Side-chain swaps in a minibinder against N-acylneuraminate cytidylyltransferase

The target is N-acylneuraminate cytidylyltransferase from a marine sediment metagenome.

Target sequence: MKNKIYAIIPARKGSKRIPDKNKKDFCGKPLVAWTIEAAKGFKLINSIVLSSDDDETLHLLETKTLIEYRDHRPKELSRDDSSPIELVKYLIKKYKMTPEDIIIYLQPTSPLRTSEDIKIAYYSFTMFRDCESLISCVRAPNLYYGFTMDQGYLSPCFHGRWLDKRSQDLPDAFIPNGAIYIIRVKHLLLYESFYTPLTKPLIMSAYNSVNIDEMEDWIYAEFLMRTRLSKQNGLS

Starting binder sequence: MRRRRRDDDDIYDEDSDIFDDDEDDETDRKIRKGLRKLAKSGVSDEQFQEMIRILVKALEDGEENIDEVIEKLLKKVKR

The two are predicted to dock like this:
């Protein structure tokens, strides 16, 4: 039997910043539906697992056969401080995933991430035998100018000598965008993280990288999505 | 059934190729074949990802001569 590819879509009900975020209409469909459809657009995915503590969320797309498993998440894994890794470990055990199976973890708060992004991520991950995981990233040219706050004063995250250099004179920098995580079961269990010593990036466009955390992000992401849909329909 | 939880045997992969030859498996095989050639060319990860994007899009658009697409991409690397 071939190794299986699981797309895991976590869709907890609770969201303080945007109530009922995953069910809320985003450009004509529930927010979570965009991620489910992106996963379905990659035919090599064997199973889509939608995991939620909310029955309504689990059945938003009942008339479509897009979802292989509708996982009613235990209460212990549905708290505000619940670990994504603990959720994935629970699903590995529940669905009896094998060490060589591949997990593609897709957060619904990245509705602009496409099936094409998932396909590129998958091949970038699987074509290199040494690759243990893949994390989608966006280019961050100003990363080296970062500070933390230390007792009321800025503290550089990197060498202070870089603060005065032009960004084009510094090494390329990337930051995770939260849209795609890929790992084999064996490495997820070994490291208890999506980040390993042999993690490759998928470099995504800023457009596709938009993450929804606050209502301002929602408004911006809808504008970008409407722009995309307008071009596809020829209405611009 | 054919399940091996210990991951110590790949003999099923050959048998699987015999009985289930659908369009998605064939497309994946063509993509992997092309990408092996491109990976040997020494490109950066970002270049390789762009080549994946071009190859995947060509196949989704019904491009019949994938070998020509691969050859064009290989020529760009040599420059």
């Amino acid at each position: 039997m071939k190794n299986k590819i699981y797309a895991i879509i976590p869709a907890r009900k609770g969201s303080k910043r945007i109530p009922d975020k995953n069910k809320k209409d985003f450009c004509g469909k529930p927010l979570v539906a965009w991620t489910i459809e992106a996963a379905k657009g990659f035919k090599l995915i064997n199973s889509i697992v939608l995991s939620s503590d909310d029955d309504e969320t689990l059945h938003l797309l009942e008339t479509k056969t897009l979802i292989e498993y509708r996982d009613h998440r235990p209460k212990e894994l549905s708290r505000d401080d619940s670990s994504p890794i603990e959720l994935v470990k629970y699903l590995i055990k529940k669905y009896k995933m094998t060490p060589e199976d591949i997990i593609i973890y897709l957060q619904p708060t990245s509705p602009l991430r496409t099936s094409e992004d998932i396909k590129i991520a998958y091949y970038s991950f699987t074509m290199f035998r040494d690759c243990e995981s893949l994390i989608s990233c966006v280019r961050a040219p100003n990363l080296y100018y970062g500070f933390t706050m230390d007792q009321g004063y800025l503290s550089p995250c990197f060498h202070g000598r870089w603060l005065d250099k032009r960004s084009q004179d510094l090494p390329d920098a990337f930051i995770p965008n939260g849209a795609i995580y890929i790992i084999r079961v064996k490495h997820l269990l070994l490291y208890e993280s999506f980040y390993t010593p042999l993690t490759k990036p998928l470099i995504m466009s800023a457009y596709n990288s938009v993450n929804i955390d606050e209502m301002e992000d929602w408004i911006y992401a809808e504008f970008l999505m409407r722009t995309r849909l307008s071009k596809q329909n020829g209405l611009s | 059934m054919r399940r091996r939880r210990r991951d110590d045997d790949d003999i099923y992969d050959e048998d699987s190729d015999i009985f289930d030859d659908d369009e998605d498996d064939e497309t994946d095989r063509k993509i992997r074949k092309g990408l092996r050639k491109l990976a040997k060319s020494g490109v950066s990860d970002e270049q390789f990802q762009e080549m994946i994007r071009i190859l995947v899009k060509a196949l989704e658009d019904g491009e019949e001569n994938i070998d020509e697409v691969i050859e064009k991409l290989l020529k760009k690397v040599k420059r």

All structures and outcomes here are predicted by a model rather than measured, and real binding may differ.

Trial 1 makes the swaps R3Q and D7E in a binder loop, where neither residue has a lasting contact with the target. Predicted binding is about the same, so the starting design remains the current lead. The binder settles differently, but Q3 and E7 also stay unengaged, which probably explains the tolerance.

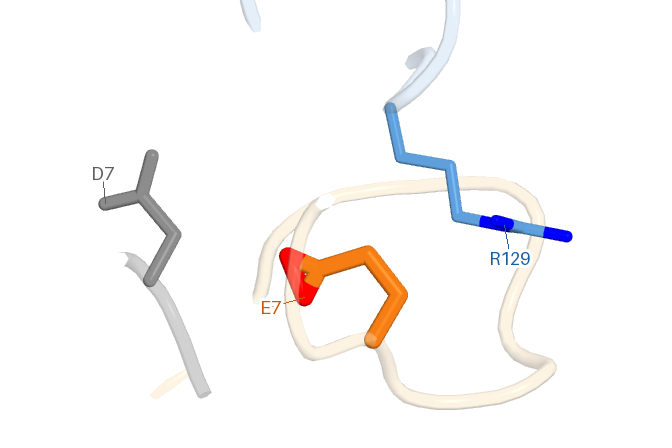
D7E near target R129, with the old binder overlaid on the new pose, the old side chain gray, the new one orange and target residues blue. These views use one predicted model apiece and draw its polar contacts as dashes; a bond that most other predictions lack is treated as absent in the text.

Trial 2 combines E46R and F48L in the binder's second helix. E46 forms a salt bridge with target R139 and rests against I203, while F48 lies on target M127 and F128. Predicted binding is weaker. R46 pairs with target D172 but brings a positive charge close to R139, and L48 keeps both partners with a smaller side chain. As the binder shifts, its R32 loses a hydrogen bond to target T126 and contact with M127. Either repulsion or the missing aromatic ring could be responsible.

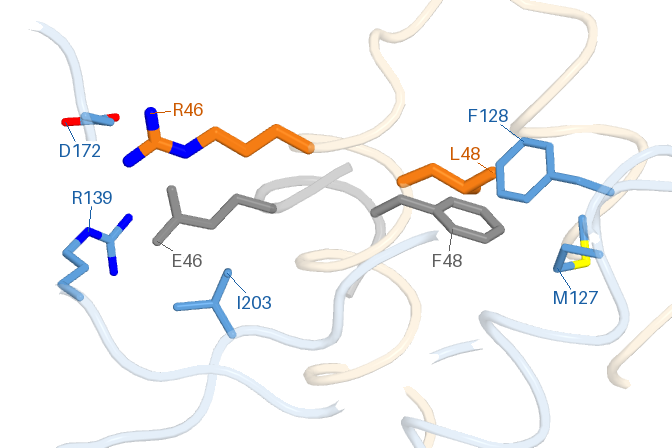
F48L and E46R with target M127, F128, R139, D172 and I203.

Trial 3 pairs F48L, at the same target M127 and F128 patch, with I52T. One helical turn along, I52 nestles against target I120, Y123 and S124. The result is weaker predicted binding. T52 reaches only I120, and binder R32 again lets go of target T126 and M127. Small, polar threonine probably covers this largely hydrophobic surface poorly, though F48L may share the blame.

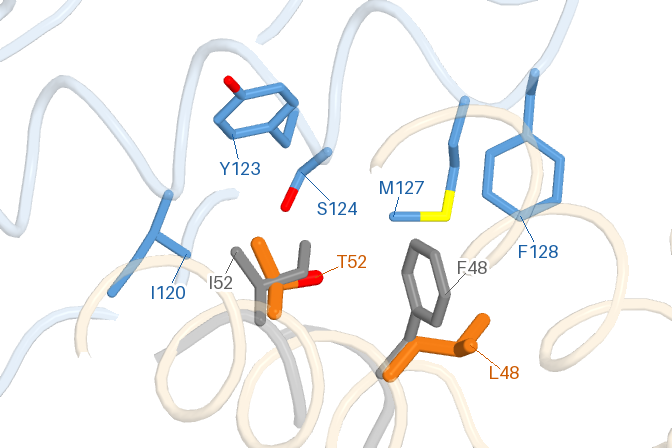
I52T and F48L with target I120, Y123, S124, M127 and F128.

Trial 4 introduces L35R and E46M. In the binder's first helix, L35 sits against target Y123 and M127, while E46 pairs with target R139. Predicted binding is far weaker. The model cannot place the binder reliably, so the new contacts are unknown. Forcing a charge onto a hydrophobic patch while removing a salt bridge is a plausible cause.

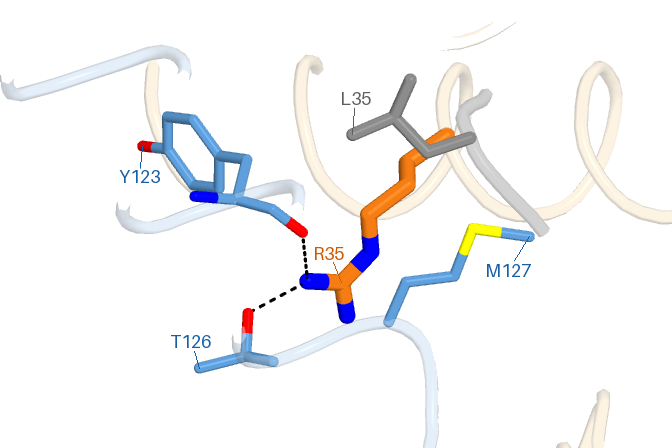
L35R with target Y123, T126 and M127.

Trial 5 tests D13Y and F48I. The binder's loop residue D13 grazes target M1, and F48 spans target M127 and F128. Predicted binding weakens. Y13 finds no consistent partner, I48 retains only M127, and binder R32 loses its hydrogen bonds to target Y122 and T126 along with its M127 contact. Every aliphatic replacement of F48 has coincided with a disturbed R32, suggesting that the ring helps seat both helices.

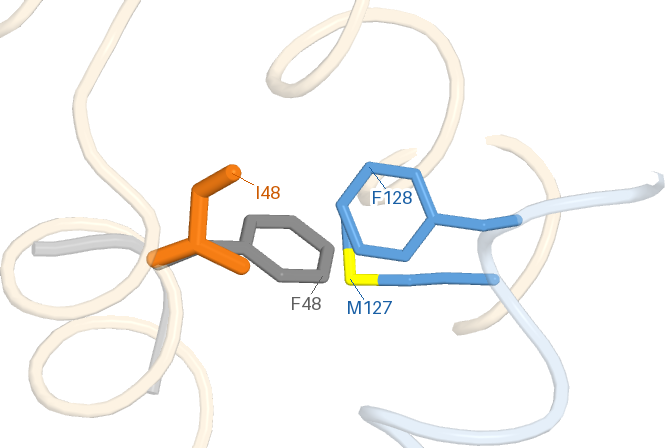
F48I with target M127 and F128.

Trial 6 makes D7R and E46L. Binder D7 has no regular partner, whereas E46 meets target R139 and I203. This pair gives weaker predicted binding. R7 now leans on target F128, and L46 only brushes target D172 and I203. The lost salt bridge may contribute, but so may the new loop contact and the accompanying shift of the binder.

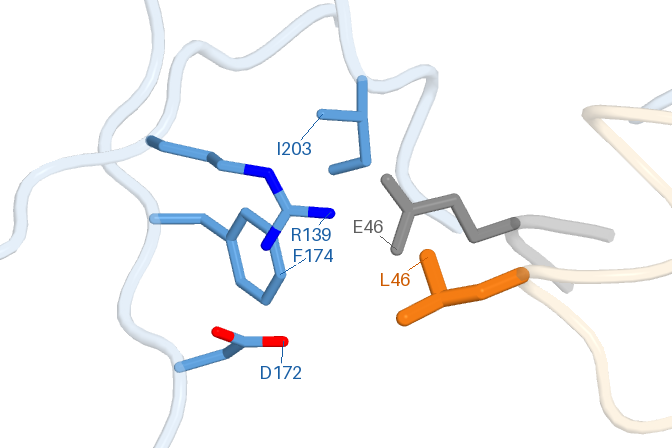
E46L with target R139, D172, F174 and I203.

Trial 7 brings D7K and Y12M to two binder loop positions without stable target contacts. Predicted binding is essentially unchanged. Although the binder moves, neither new side chain engages the target, so their chemistry seems to matter little.

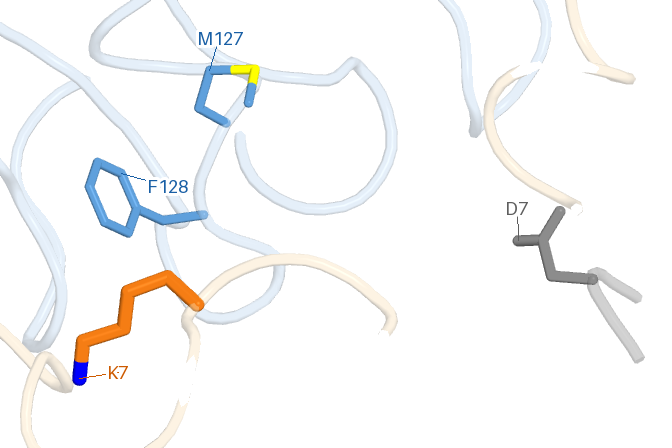
D7K near target M127 and F128, with the old binder overlaid on the new pose.

Trial 8 applies Q49S and E60K to the second helix. Q49 touches target I120 and L202 and hydrogen bonds to the backbone of P201 and I203, while E60 forms a salt bridge with target K119. Predicted binding becomes much weaker, and no dependable arrangement of the complex emerges. Serine is probably too short to reach the target strand, and lysine would face a like charge at K119. The two effects cannot be separated.

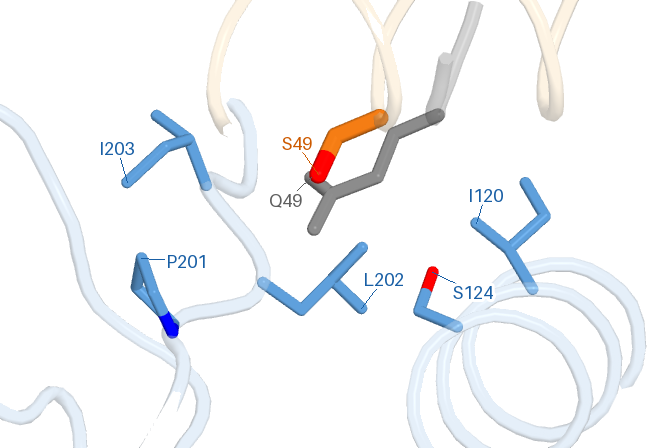
Q49S with target I120, S124, P201, L202 and I203.

Trial 9 makes F19Q and V56I. F19, in the first helix, has no lasting target contact, and V56, in the second, rests on target K119. Predicted binding is stronger, and this design becomes the current lead. The binder shifts, with I56 touching target Y123 as well as K119, while Q19 remains unengaged. Isoleucine's extra carbon plausibly fills space beside the tyrosine ring, although a contribution from F19Q cannot be excluded.

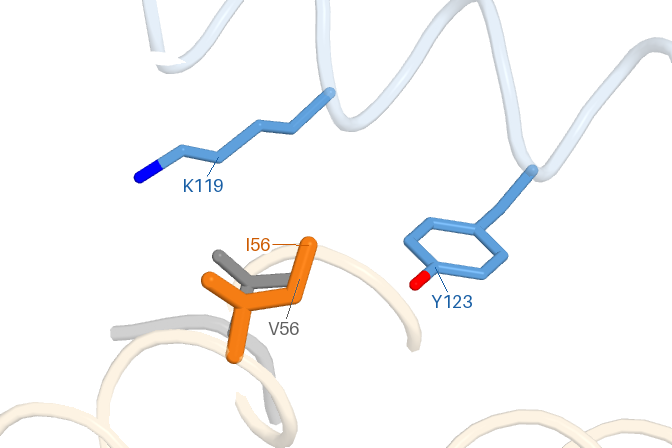
V56I with target K119 and Y123.

Trial 10 adds I18V and D20E early in the first helix, where neither residue holds on to the target. Predicted binding stays level with the current lead, and the swaps are not kept. V18 and E20 also lack partners, as might be expected of conservative changes outside the interface.

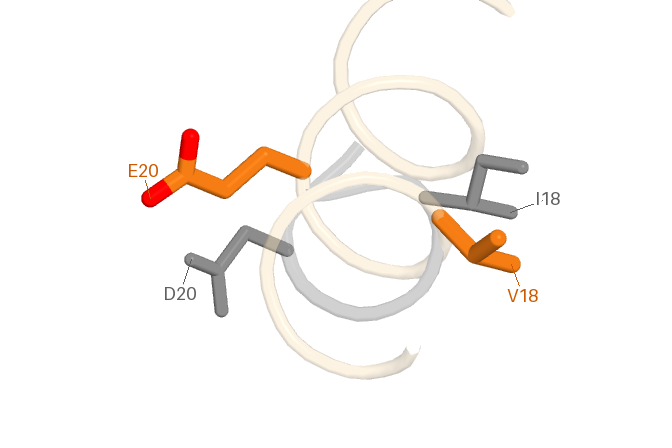
I18V and D20E, with the old binder overlaid on the new pose and no target residue near enough to draw.

Trial 11 tests R32M and R36T in the first helix. R32 hydrogen bonds to target Y122 and T126 and lies across Y123 and M127, while R36 just grazes M127. Far weaker predicted binding follows. M32 preserves the packing but neither hydrogen bond, and T36 remains marginal. Binder E60 also comes near the like charge of target E116. Arginine's polar tip therefore seems to supply something that a hydrophobic chain cannot.

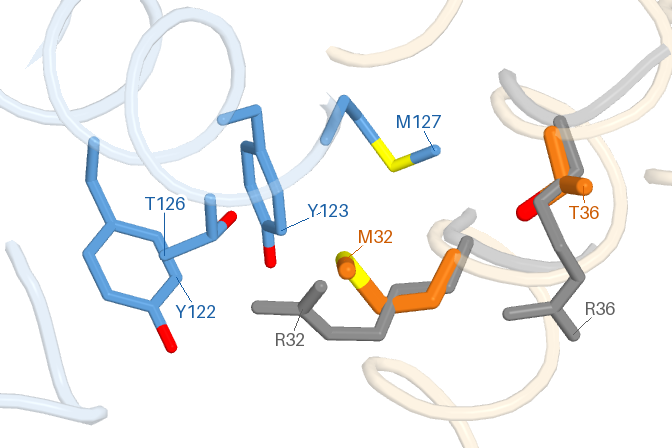
R32M and R36T with target Y122, Y123, T126 and M127.

Trial 12 replaces the same hydrogen-bonding arginine through R32L and adds D45Q, at a second-helix residue that pairs with target K200. Predicted binding is much weaker. L32 touches only target Y123. Q45 trades its salt bridge for a hydrogen bond to the backbone of target P201, which binder Q49 loses. The result again fits a need for arginine's reach and polarity, though the changes around Q45 may also be costly.

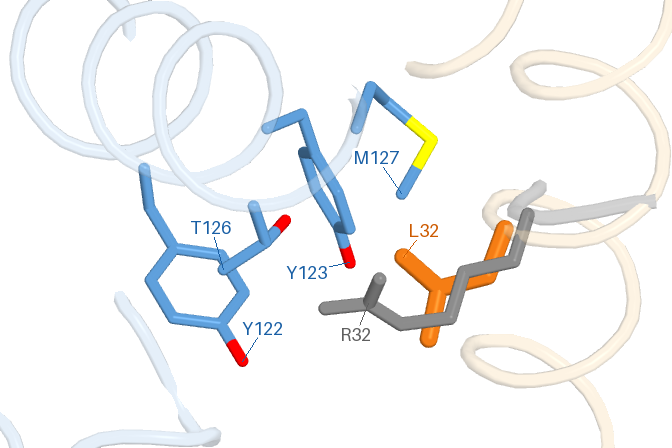
R32L with target Y122, Y123, T126 and M127.

Trial 13 combines A39R and E60D. In the first helix A39 touches target F128, and in the second E60 pairs with target K119. Predicted binding strengthens, and both swaps join the current lead. R39 still meets F128, and D60 keeps the salt bridge while pressing against the like-charged target E116. In the shifted complex, binder D45 reaches target F128, binder Q49 exchanges target I120 for S124, and binder R53 hydrogen bonds to the backbone of target I203. Binder E46 loses target R139 and I203, so that salt bridge is dispensable here. The gain may come from this overall reseating, since no single contact clearly explains it.

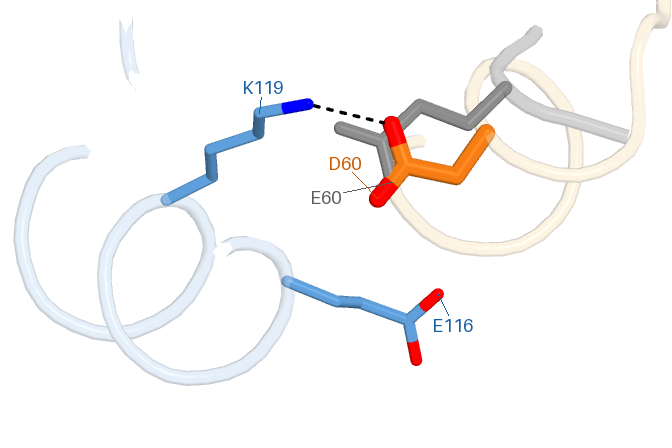
E60D with target E116 and K119, with the old binder overlaid on the new pose.

Trial 14 makes D28G and I31V in the first helix. D28 rests on target L44 and hydrogen bonds to Y123, which binder I31 also touches. Predicted binding turns far weaker. V31 keeps its contact, but G28 only skims Y123, and binder R32 loses its hydrogen bond to target T126. Glycine removes a polar anchor and tends to loosen helices, making it the likelier cause, though it is not tested alone.

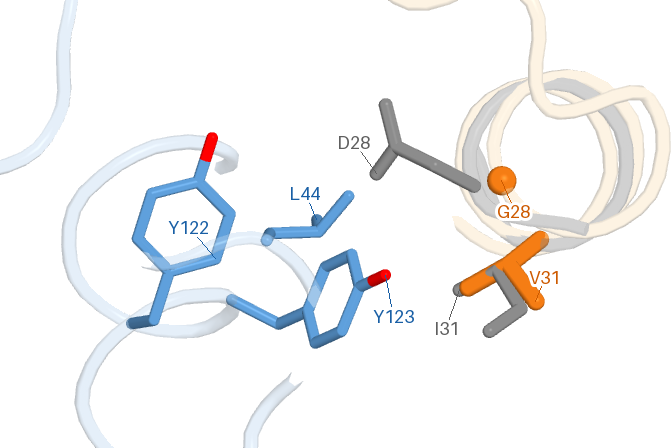
D28G and I31V with target L44, Y122 and Y123.

Trial 15 introduces S16P in the binder's first helix and N65S in a loop, both at positions without persistent target contacts. There is little change in predicted binding, and the current lead stands. Neither new residue engages the target. Proline often disrupts helices, but is perhaps tolerated this far from the binding face.

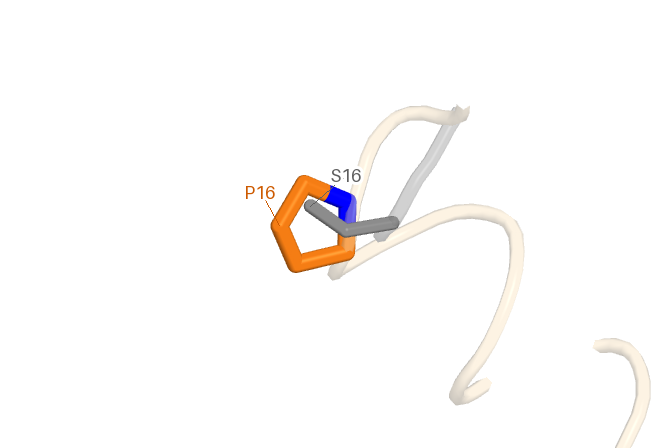
S16P, with no target residue near enough to draw.

The best design overall comes from trial 13. It carries F19Q, A39R, V56I and E60D, and its predicted binding is stronger than that of the starting design.

Final binder sequence: MRRRRRDDDDIYDEDSDIQDDDEDDETDRKIRKGLRKLRKSGVSDEQFQEMIRILIKALDDGEENIDEVIEKLLKKVKR

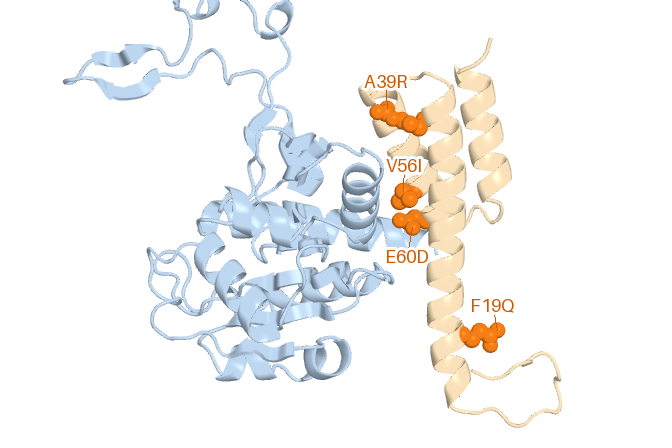
The final complex, with the target pale blue, the binder pale orange and side chains that differ from the start as orange spheres.

The predictions favor a binder whose two helices cover the target helix bearing K119, I120, Y123 and M127, along with neighboring F128. The binder's hydrophobic center consists of I31, L35, an aromatic F48, I52 and I56. Around it, the favored polar groups are D28 bonding to target Y123, R32 reaching target Y122 and T126, and Q49 and R53 bonding to the target backbone at P201 and I203. Acidic binder residues 25, 45 and 60 complement target K2, K200 and K119, and position 39 accommodates arginine beside F128.

Because all swaps came in pairs, individual preferences remain inferences. The predictions argue against a charge at binder position 35, a purely hydrophobic residue at 32, glycine at 28, smaller side chains at 48, 49 or 52, and a positive charge at 60. Designs replacing E46 also fare worse, although its salt bridge is absent from the final model. Swaps that stay clear of the target make little predicted difference.